Antibody mutations at the surface of a sulfate transporter

The antibody Fv studied here covers a surface made mostly of beta strands, where aromatic and aliphatic side chains lie among acidic ones. The target is a sulfate transporter, or possibly one domain of it.

Target sequence: MAHYTFDIIKYTLITEEGETYKDFIEMMPSLTVQATNYIAATLKAEKAYPSDKYVHQFIDTDAEKWPANTTIF

Starting antibody: VH: QVQLVQSGAEVKKPGASVKVSCKAFGYRFLFYMIHWVRQAPGQGLEWVGWINPYDATTRYAQKFQGRVTMTRDTSISTAYMELSRLRSDDTAVYYCARISLGESRVLGSWGQGTMVTVSS VL: DIQMTQSPSSVSASVGDRVTIACQASQYIDNNLNWYQQRPGKAPQLLIYAASTLQSGVPSRFSGSGSGTDFTLTINSLQPEDFATYYCQQGKRFRPTFGGGTKLEIK

Structure prediction before any mutation:
Amino acid sequence: MAHYTFDIIKYTLITEEGETYKDFIEMMPSLTVQATNYIAATLKAEKAYPSDKYVHQFIDTDAEKWPANTTIF
Amino acid sequence: QVQLVQSGAEVKKPGASVKVSCKAFGYRFLFYMIHWVRQAPGQGLEWVGWINPYDATTRYAQKFQGRVTMTRDTSISTAYMELSRLRSDDTAVYYCARISLGESRVLGSWGQGTMVTVSS
Amino acid sequence: DIQMTQSPSSVSASVGDRVTIACQASQYIDNNLNWYQQRPGKAPQLLIYAASTLQSGVPSRFSGSGSGTDFTLTINSLQPEDFATYYCQQGKRFRPTFGGGTKLEIK
């Protein structure tokens, strides 16, 4: 298990002159979740902040690049 | 604290191009639109365009369509405006301005401005 | 385009005076009207947004009013640092448009 941290920002969609843009309206508190991998972390972020109203921007993780079974002498 | 620091003054000949930079400090660059606004000597404020740093989406005033390009480099929190085929009436101070959060149509923070002089 | 008409183009006044600057939009913009102050040689600074809300750090002698198409910036008891140019800007659209500016000069 590792910690994954996301910036969370609320948006609305605005259509102007026939084109649609994300209008970022509110920075939420950063979200840190505990998960076995990045994909599992993004699913937790989606459940907490649905992507039809929020953007989840990955910031950081404490997961090691190397497998846990690597021996250190 | 929010700060926008622009590149230095430029002197150009007609027909040349200029690229002005706007480096952002003290906030999450990705989530705030950057507007570019110019001011000719002794004149009022004129909107040039905006860029959304999140996805690089842009919009330009019709007057500049085809001559202006706005880009950004998210790795260094910097926005750019390039104006080509310069003419003497492009002589102005060029400002970058960031929106206020939750107030995307309010220009809450401004760079110090970049004087661009176009003369033969 | 939403055109912004600002009046007067200049005004001469003394310290302590009350000054009123008008801004008119060519279309209904609700309260989406912002005011900026620009001192000589400096970038514009946000003064008022949403027609009447003072930006943090702005003295209470500044006030904004109006809605729809007609808006007013009022400065009560002018101070030496208030001699500057003032711009209105509509925020109804993502594409902003600005008034022509009002230069406030010391008499």
């Amino acid at each position: 298990m590792a910690h994954y941290t996301f910036d969370i920002i609320k948006y609305t969609l605005i259509t102007e002159e026939g084109e649609t843009y994300k209008d970022f309206i509110e920075m939420m508190p950063s979200l840190t979740v505990q998960a076995t991998n990045y994909i599992a972390a993004t699913l937790k972020a989606e459940k907490a902040y649905p992507s039809d109203k929020y953007v989840h921007q990955f910031i950081d993780t404490d997961a090691e690049k190397w497998p846990a079974n690597t021996t250190i002498f | 604290q929010v700060q926008l620091v622009q590149s230095g003054a430029e002197v150009k000949k007609p027909g040349a191009s200029v690229k002005v930079s706007c480096k952002a400090f003290g906030y999450r660059f990705l989530f705030y639109m950057i507007h570019w606004v110019r001011q000719a000597p002794g004149q009022g404020l004129e909107w040039v365009g905006w860029i959304n740093p999140y996805d690089a989406t842009t919009r330009y005033a019709q007057k500049f369509q085809g001559r202006v390009t706005m880009t950004r480099d998210t790795s260094i929190s910097t926005a750019y405006m390039e104006l080509s085929r310069l003419r003497s009436d492009d002589t102005a101070v060029y400002y970058c301005a960031r929106i206020s959060l939750g107030e995307s149509r309010v220009l809450g923070s401004w760079g110090q401005g970049t004087m661009v002089t176009v003369s033969s | 385009d939403i055109q912004m008409t600002q009046s007067p183009s200049s005004v001469s006044a003394s310290v302590g005076d009350r000054v009123t600057i008008a801004c008119q939009a060519s279309q209904y913009i609700d309260n989406n009207l912002n005011w900026y102050q620009q001192r000589p040689g400096k970038a514009p600074q946000l003064l008022i947004y949403a027609a009447s809300t003072l930006q943090s750090g702005v003295p209470s002698r500044f006030s904004g009013s109006g809605s729809g198409t007609d808006f007013t910036l009022t400065i009560n008891s002018l101070q030496p640092e208030d001699f500057a140019t003032y711009y209105c800007q509509q925020g109804k659209r993502f594409r902003p448009t600005f008034g022509g500016g009002t230069k406030l000069e010391i008499k």

All structures are predicted, and every verdict on binding is computed from them rather than measured. Residues are numbered sequentially along each chain, without an antibody numbering scheme. Each variant is compared with the incumbent, the best design so far, and a mutation is carried forward only where stated.

Which binds more tightly, the starting design or the variant with heavy-chain glycine 102 changed to arginine? Prediction: Neither; they look equivalent. This CDR-H3 glycine makes a backbone hydrogen bond with target Ile25. Arginine finds no lasting contact, so that bond appears dispensable here.

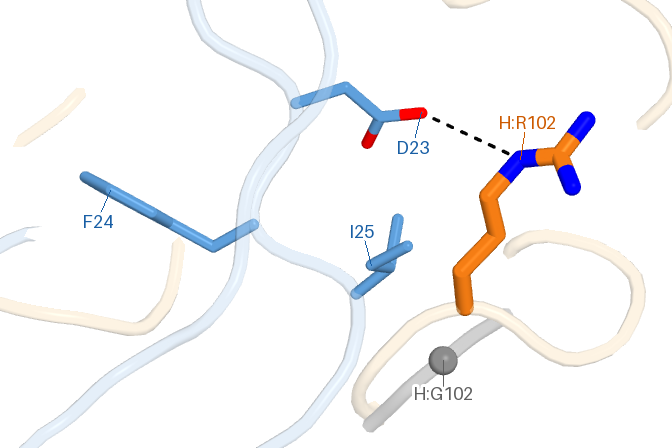
Heavy-chain glycine 102 (gray) to arginine (orange), with target Asp23, Phe24 and Ile25 (blue). These views use one predicted model apiece and draw its polar contacts as dashes; the text counts only contacts that most of the models share.

If heavy-chain phenylalanine 31 were changed to leucine, would binding suffer? Prediction: Yes, it would. The CDR-H1 ring rests against target Ile9, Met27 and Gln57. With leucine the antibody cannot be placed reliably, suggesting that a smaller hydrophobic group fills this patch poorly.

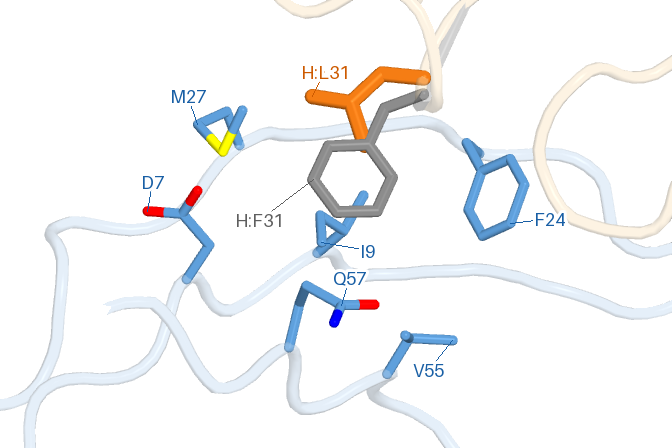
Heavy-chain phenylalanine 31 to leucine, with target Ile9, Met27 and Gln57.

Is binding impaired by mutating heavy-chain arginine 59 to valine? Prediction: No, it is preserved. Valine gives up this CDR-H2 arginine's salt bridge to target Glu19 and hydrogen bond to target Tyr21. New contacts may compensate: heavy-chain Asn52 and Tyr54 engage target Lys22, and light-chain Arg95 meets target Glu17.

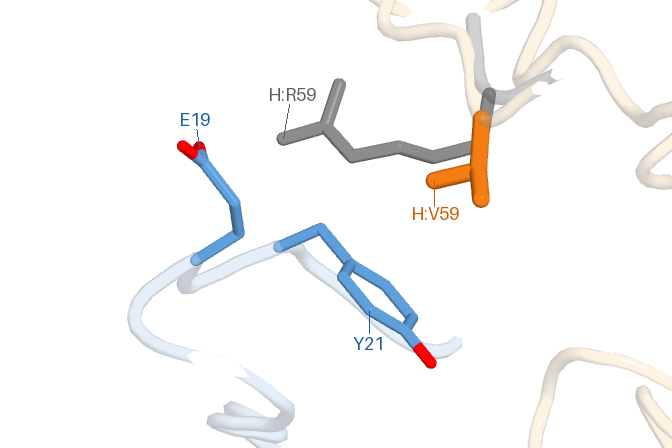
Heavy-chain arginine 59 to valine, with target Glu19 and Tyr21.

Compare the heavy-chain asparagine 52 to leucine variant with the incumbent: which binds more tightly? Prediction: The variant, which becomes the incumbent. In CDR-H2, asparagine only grazes target Lys22 and Phe24. Leucine packs against that phenylalanine, and heavy-chain Tyr54 gains contact with the lysine. A nonpolar side chain probably suits the aromatic ring better than an amide does.

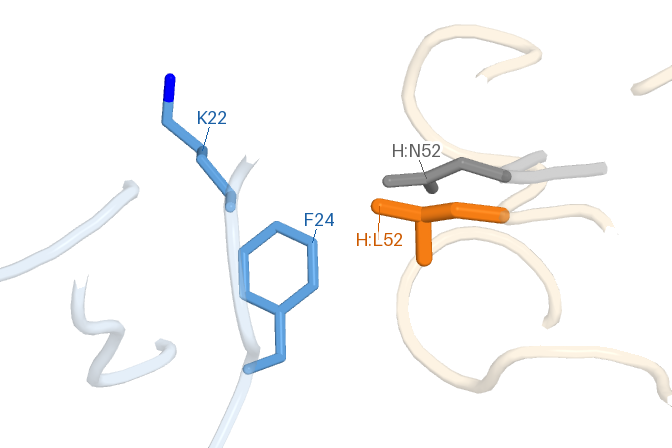
Heavy-chain asparagine 52 to leucine, with target Lys22 and Phe24.

If heavy-chain phenylalanine 31 were changed to methionine, would binding suffer? Prediction: Yes, severely. The ring now lies against target Ile9, Phe24 and Gln57. Methionine leaves the binding arrangement uncertain, perhaps because a flexible chain cannot replace a flat, rigid surface.

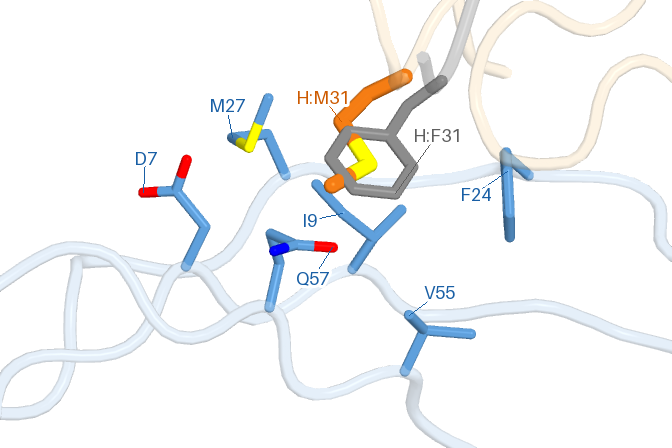
Heavy-chain phenylalanine 31 to methionine, with target Ile9, Phe24 and Gln57.

Is binding impaired by mutating heavy-chain glycine 102 to isoleucine? Prediction: Yes, it is impaired. In this incumbent, glycine only brushes target Phe24 and Ile25. Isoleucine makes no consistent contact, although light-chain Arg95 gains a salt bridge to target Glu17. The branched side chain may restrict the loop's shape.

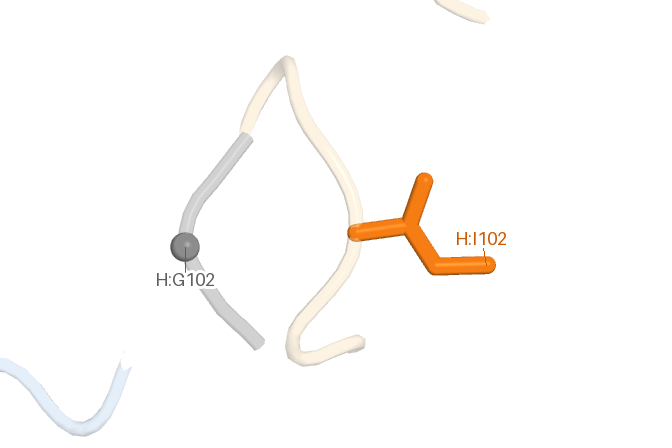
Heavy-chain glycine 102 to isoleucine, with the incumbent laid onto the variant's pose and no target residue close enough to draw.

Which binds more tightly, the incumbent or the heavy-chain tryptophan 50 to tyrosine variant? Prediction: The incumbent does. This CDR-H2 tryptophan packs against target Tyr21, which the smaller ring scarcely reaches. Heavy-chain Arg59 also loses its packing there, and its new salt bridge to target Glu17 apparently cannot make up the difference.

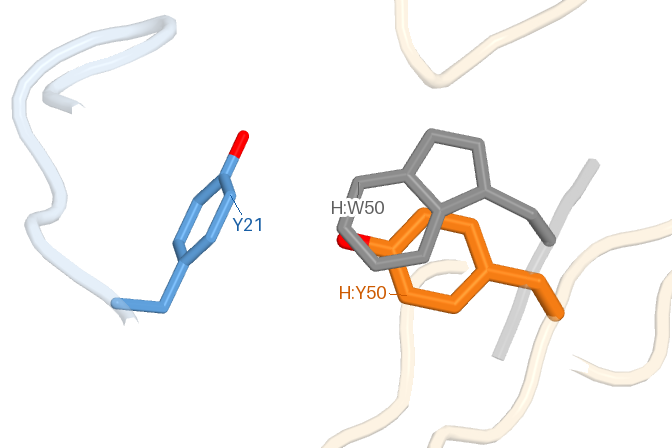
Heavy-chain tryptophan 50 to tyrosine, with target Tyr21.

If heavy-chain phenylalanine 31 were changed to valine, would binding suffer? Prediction: Yes, by a wide margin. No dependable arrangement of the complex emerges. Valine is probably too short to span target Ile9, Phe24 and Gln57 as the ring does.

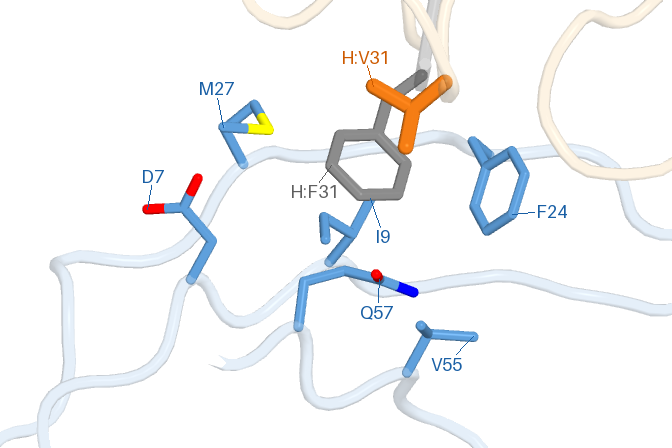
Heavy-chain phenylalanine 31 to valine, with target Ile9, Phe24 and Gln57.

Is binding impaired by mutating heavy-chain glycine 102 to tryptophan? Prediction: Yes, it is weakened. Glycine sits at the fringe of target Phe24 and Ile25, and tryptophan finds no stable partner. Elsewhere, heavy-chain Arg59 and light-chain Arg93 gain contacts, but light-chain Asp1 nears the like-charged target Glu17. That approach also occurs with the tolerated arginine, so the contacts leave this result unexplained.

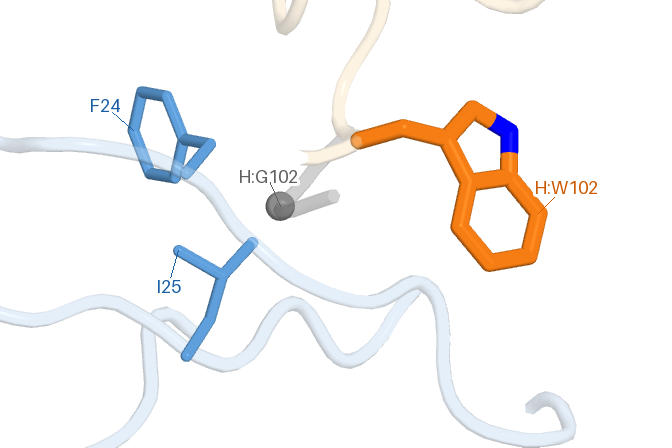
Heavy-chain glycine 102 to tryptophan, with target Phe24 and Ile25.

Compare the heavy-chain arginine 59 to leucine variant with the incumbent: which binds more tightly? Prediction: The incumbent, by far. Arginine pairs with target Glu19 and leans on target Tyr21, while the variant has no trustworthy placement. Lost charge alone cannot explain this, since valine is tolerated in the starting design. Side-chain shape or the presence of heavy-chain Leu52 may matter.

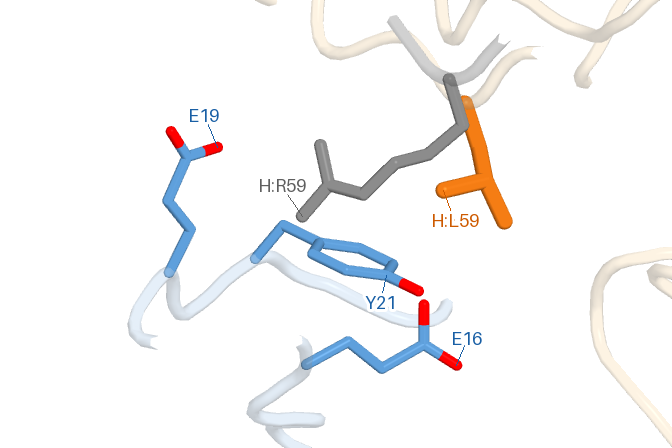
Heavy-chain arginine 59 to leucine, laid onto the incumbent's pose, with target Glu16, Glu19 and Tyr21.

If heavy-chain phenylalanine 31 were changed to lysine, would binding suffer? Prediction: Yes, greatly. The ring's packing against target Ile9, Phe24 and Gln57 gives way to an uncertain complex. Burying a charge in this largely nonpolar patch is likely to be costly.

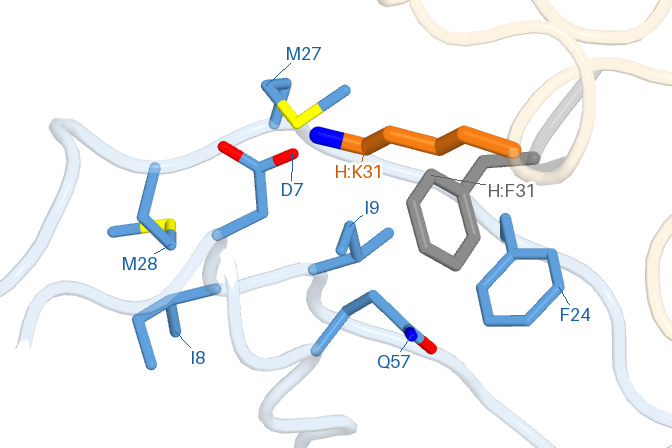
Heavy-chain phenylalanine 31 to lysine, laid onto the incumbent's pose, with target Ile9, Phe24 and Gln57.

Is binding impaired by mutating heavy-chain arginine 105 to phenylalanine? Prediction: No, it holds steady. This CDR-H3 position trades a glancing contact with target Ile14 for one with target Tyr21. Heavy-chain Arg59 and light-chain Phe94 lose some packing, perhaps offset by a new salt bridge from light-chain Arg93 to target Asp23.

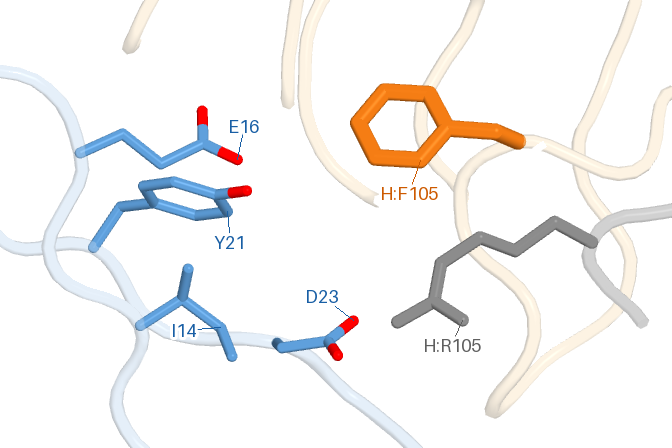
Heavy-chain arginine 105 to phenylalanine, with target Ile14, Tyr21 and Asp23.

Which binds more tightly, the incumbent or the heavy-chain serine 100 to threonine variant? Prediction: The variant, so the mutation joins heavy-chain Leu52 in the incumbent. Neither residue touches the target consistently, so contacts do not explain the gain. The extra methyl group might help set the shape of CDR-H3.

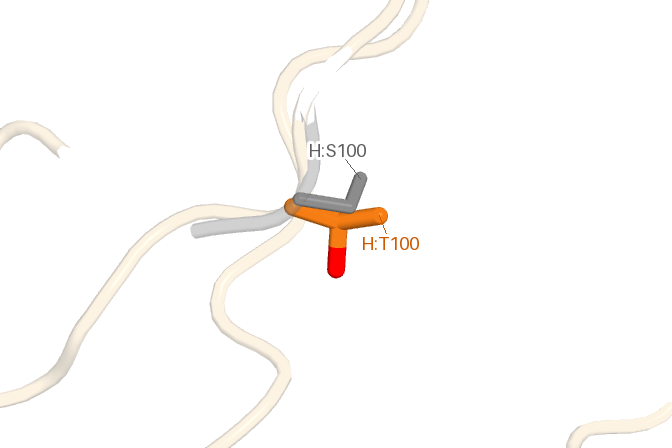
Heavy-chain serine 100 to threonine, with no target residue close enough to draw.

If heavy-chain leucine 101 were changed to tyrosine, would binding suffer? Prediction: Yes, it would. This CDR-H3 leucine lies along target Phe24, Ile25 and Glu26. Tyrosine instead packs against target Met27 and hydrogen-bonds to its backbone, while heavy-chain Gly102 loses the backbone bond it makes to target Ile25 in this incumbent. The longer side chain may shift the loop off the strand.

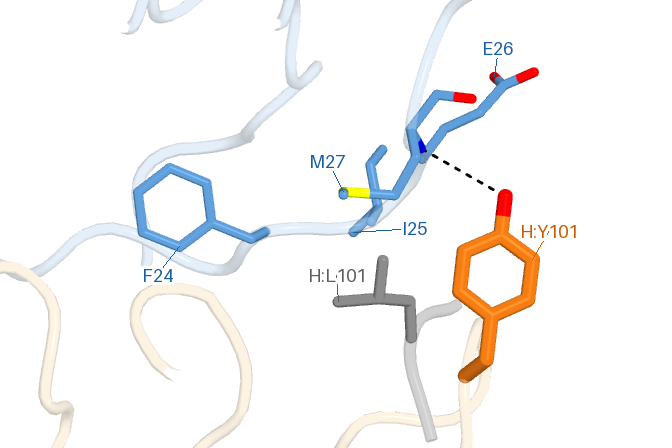
Heavy-chain leucine 101 to tyrosine, with target Phe24, Ile25, Glu26 and Met27.

Is binding impaired by mutating heavy-chain tryptophan 50 to tyrosine in the present incumbent? Prediction: Yes, sharply. Packing against target Tyr21 again dwindles to a faint touch, and heavy-chain Tyr54 loses contact with target Lys22. Both backgrounds point to a need for tryptophan's broader ring system.

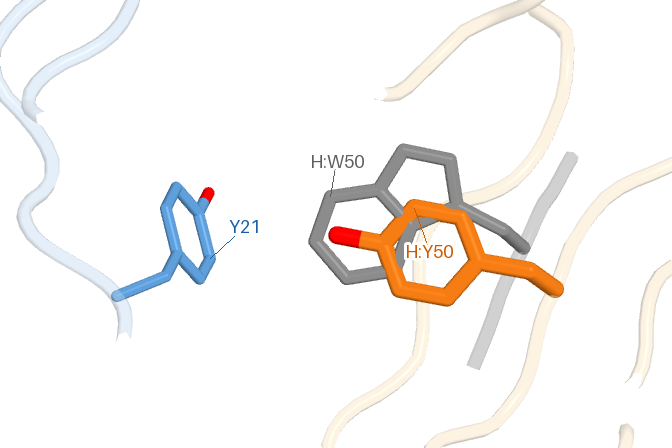
Heavy-chain tryptophan 50 to tyrosine, beside target Tyr21.

Compare the heavy-chain isoleucine 99 to glycine variant with the incumbent: which binds more tightly? Prediction: The variant, which becomes the incumbent. Neither residue keeps contact with the target, but other CDR-H3 contacts shift. Heavy-chain Gly102 moves its backbone bond from target Ile25 to Phe24. Heavy-chain Arg105 switches its salt bridge from target Asp23 to Glu16 and hydrogen-bonds to target Tyr21, while light-chain Phe94 leaves target Ile14. Glycine's flexibility may let the loop settle more favorably.

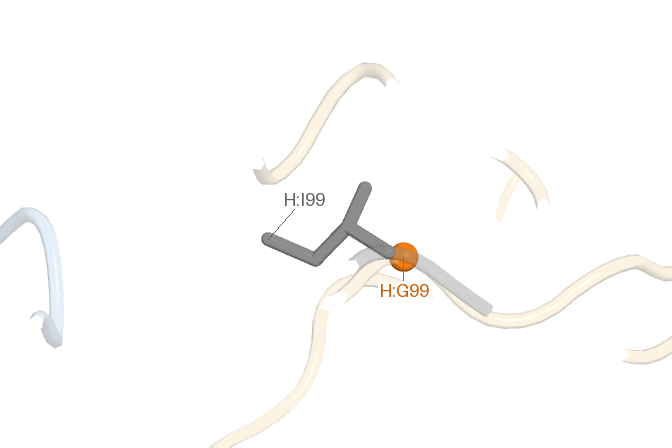
Heavy-chain isoleucine 99 to glycine, with no target residue close enough to draw.

If heavy-chain phenylalanine 31 were changed to serine, would binding suffer? Prediction: Yes, severely. The antibody's position becomes uncertain. Small, polar serine presumably offers little to replace the ring's contact with target Ile9, Phe24 and Gln57.

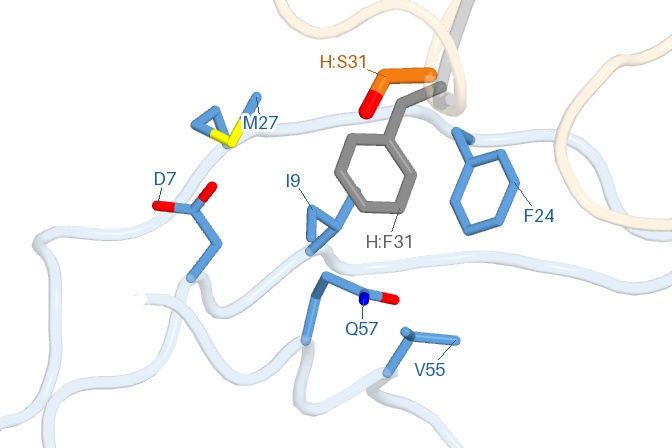
Heavy-chain phenylalanine 31 to serine, laid onto the incumbent's pose, with target Ile9, Phe24 and Gln57.

Is binding impaired by mutating heavy-chain tyrosine 54 to leucine? Prediction: Yes, greatly. This CDR-H2 tyrosine spans target Lys22, Phe24 and Val55, whereas leucine reaches only the phenylalanine. Heavy-chain Arg105 also leaves target Glu16 and Tyr21 for Asp23, suggesting that the lost coverage unsettles the wider interface.

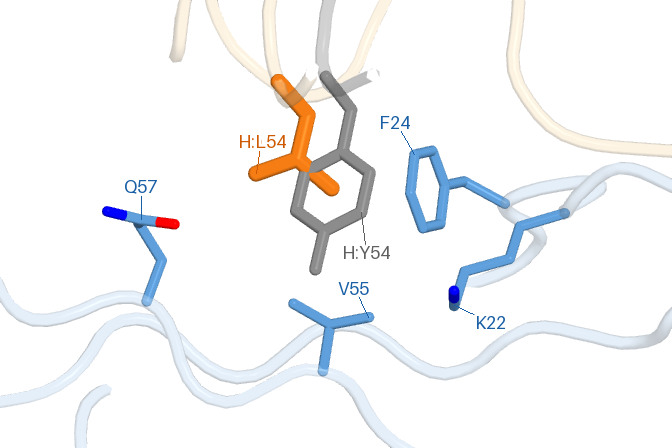
Heavy-chain tyrosine 54 to leucine, with target Lys22, Phe24 and Val55.

The best design overall carries three heavy-chain mutations: asparagine 52 to leucine, serine 100 to threonine and isoleucine 99 to glycine. It is predicted to bind far better than the start, with moderate confidence in the modelled interface.

Final antibody: VH: QVQLVQSGAEVKKPGASVKVSCKAFGYRFLFYMIHWVRQAPGQGLEWVGWILPYDATTRYAQKFQGRVTMTRDTSISTAYMELSRLRSDDTAVYYCARGTLGESRVLGSWGQGTMVTVSS VL: DIQMTQSPSSVSASVGDRVTIACQASQYIDNNLNWYQQRPGKAPQLLIYAASTLQSGVPSRFSGSGSGTDFTLTINSLQPEDFATYYCQQGKRFRPTFGGGTKLEIK

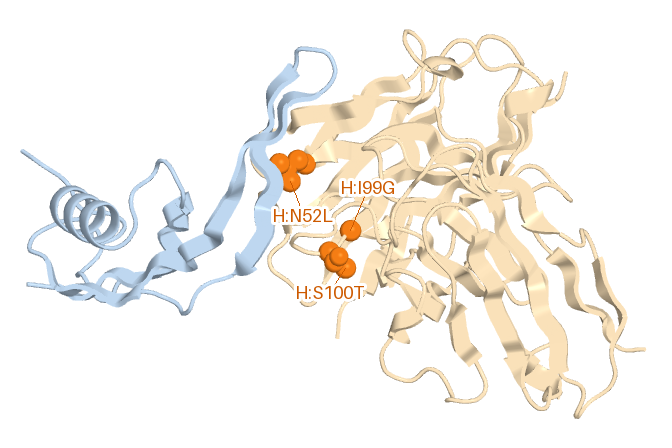
The whole final complex, with the target pale blue, the antibody pale orange and the side chains that differ from the start as orange spheres.

Against this target, the predictions favor broad aromatic contacts from the heavy chain: Phe31 against target Ile9, Phe24 and Gln57, Trp50 against target Tyr21, and Tyr54 across target Lys22, Phe24 and Val55. They also favor leucines at heavy-chain positions 52 and 101, both meeting target Phe24, and heavy-chain Gly99 and Thr100, which probably act through loop shape. In the final model, arginines answer the acidic residues: heavy-chain Arg28, Arg59 and Arg105 pair with target Asp7, Glu19 and Glu16 respectively, and light-chain Arg95 with target Glu17, though no single pair is shown to be essential.

On the heavy chain, the predictions argue against shrinking those three aromatic side chains, and against leucine at 59, tyrosine at 101, and isoleucine or tryptophan at 102, where glycine bonds to the target strand through its backbone.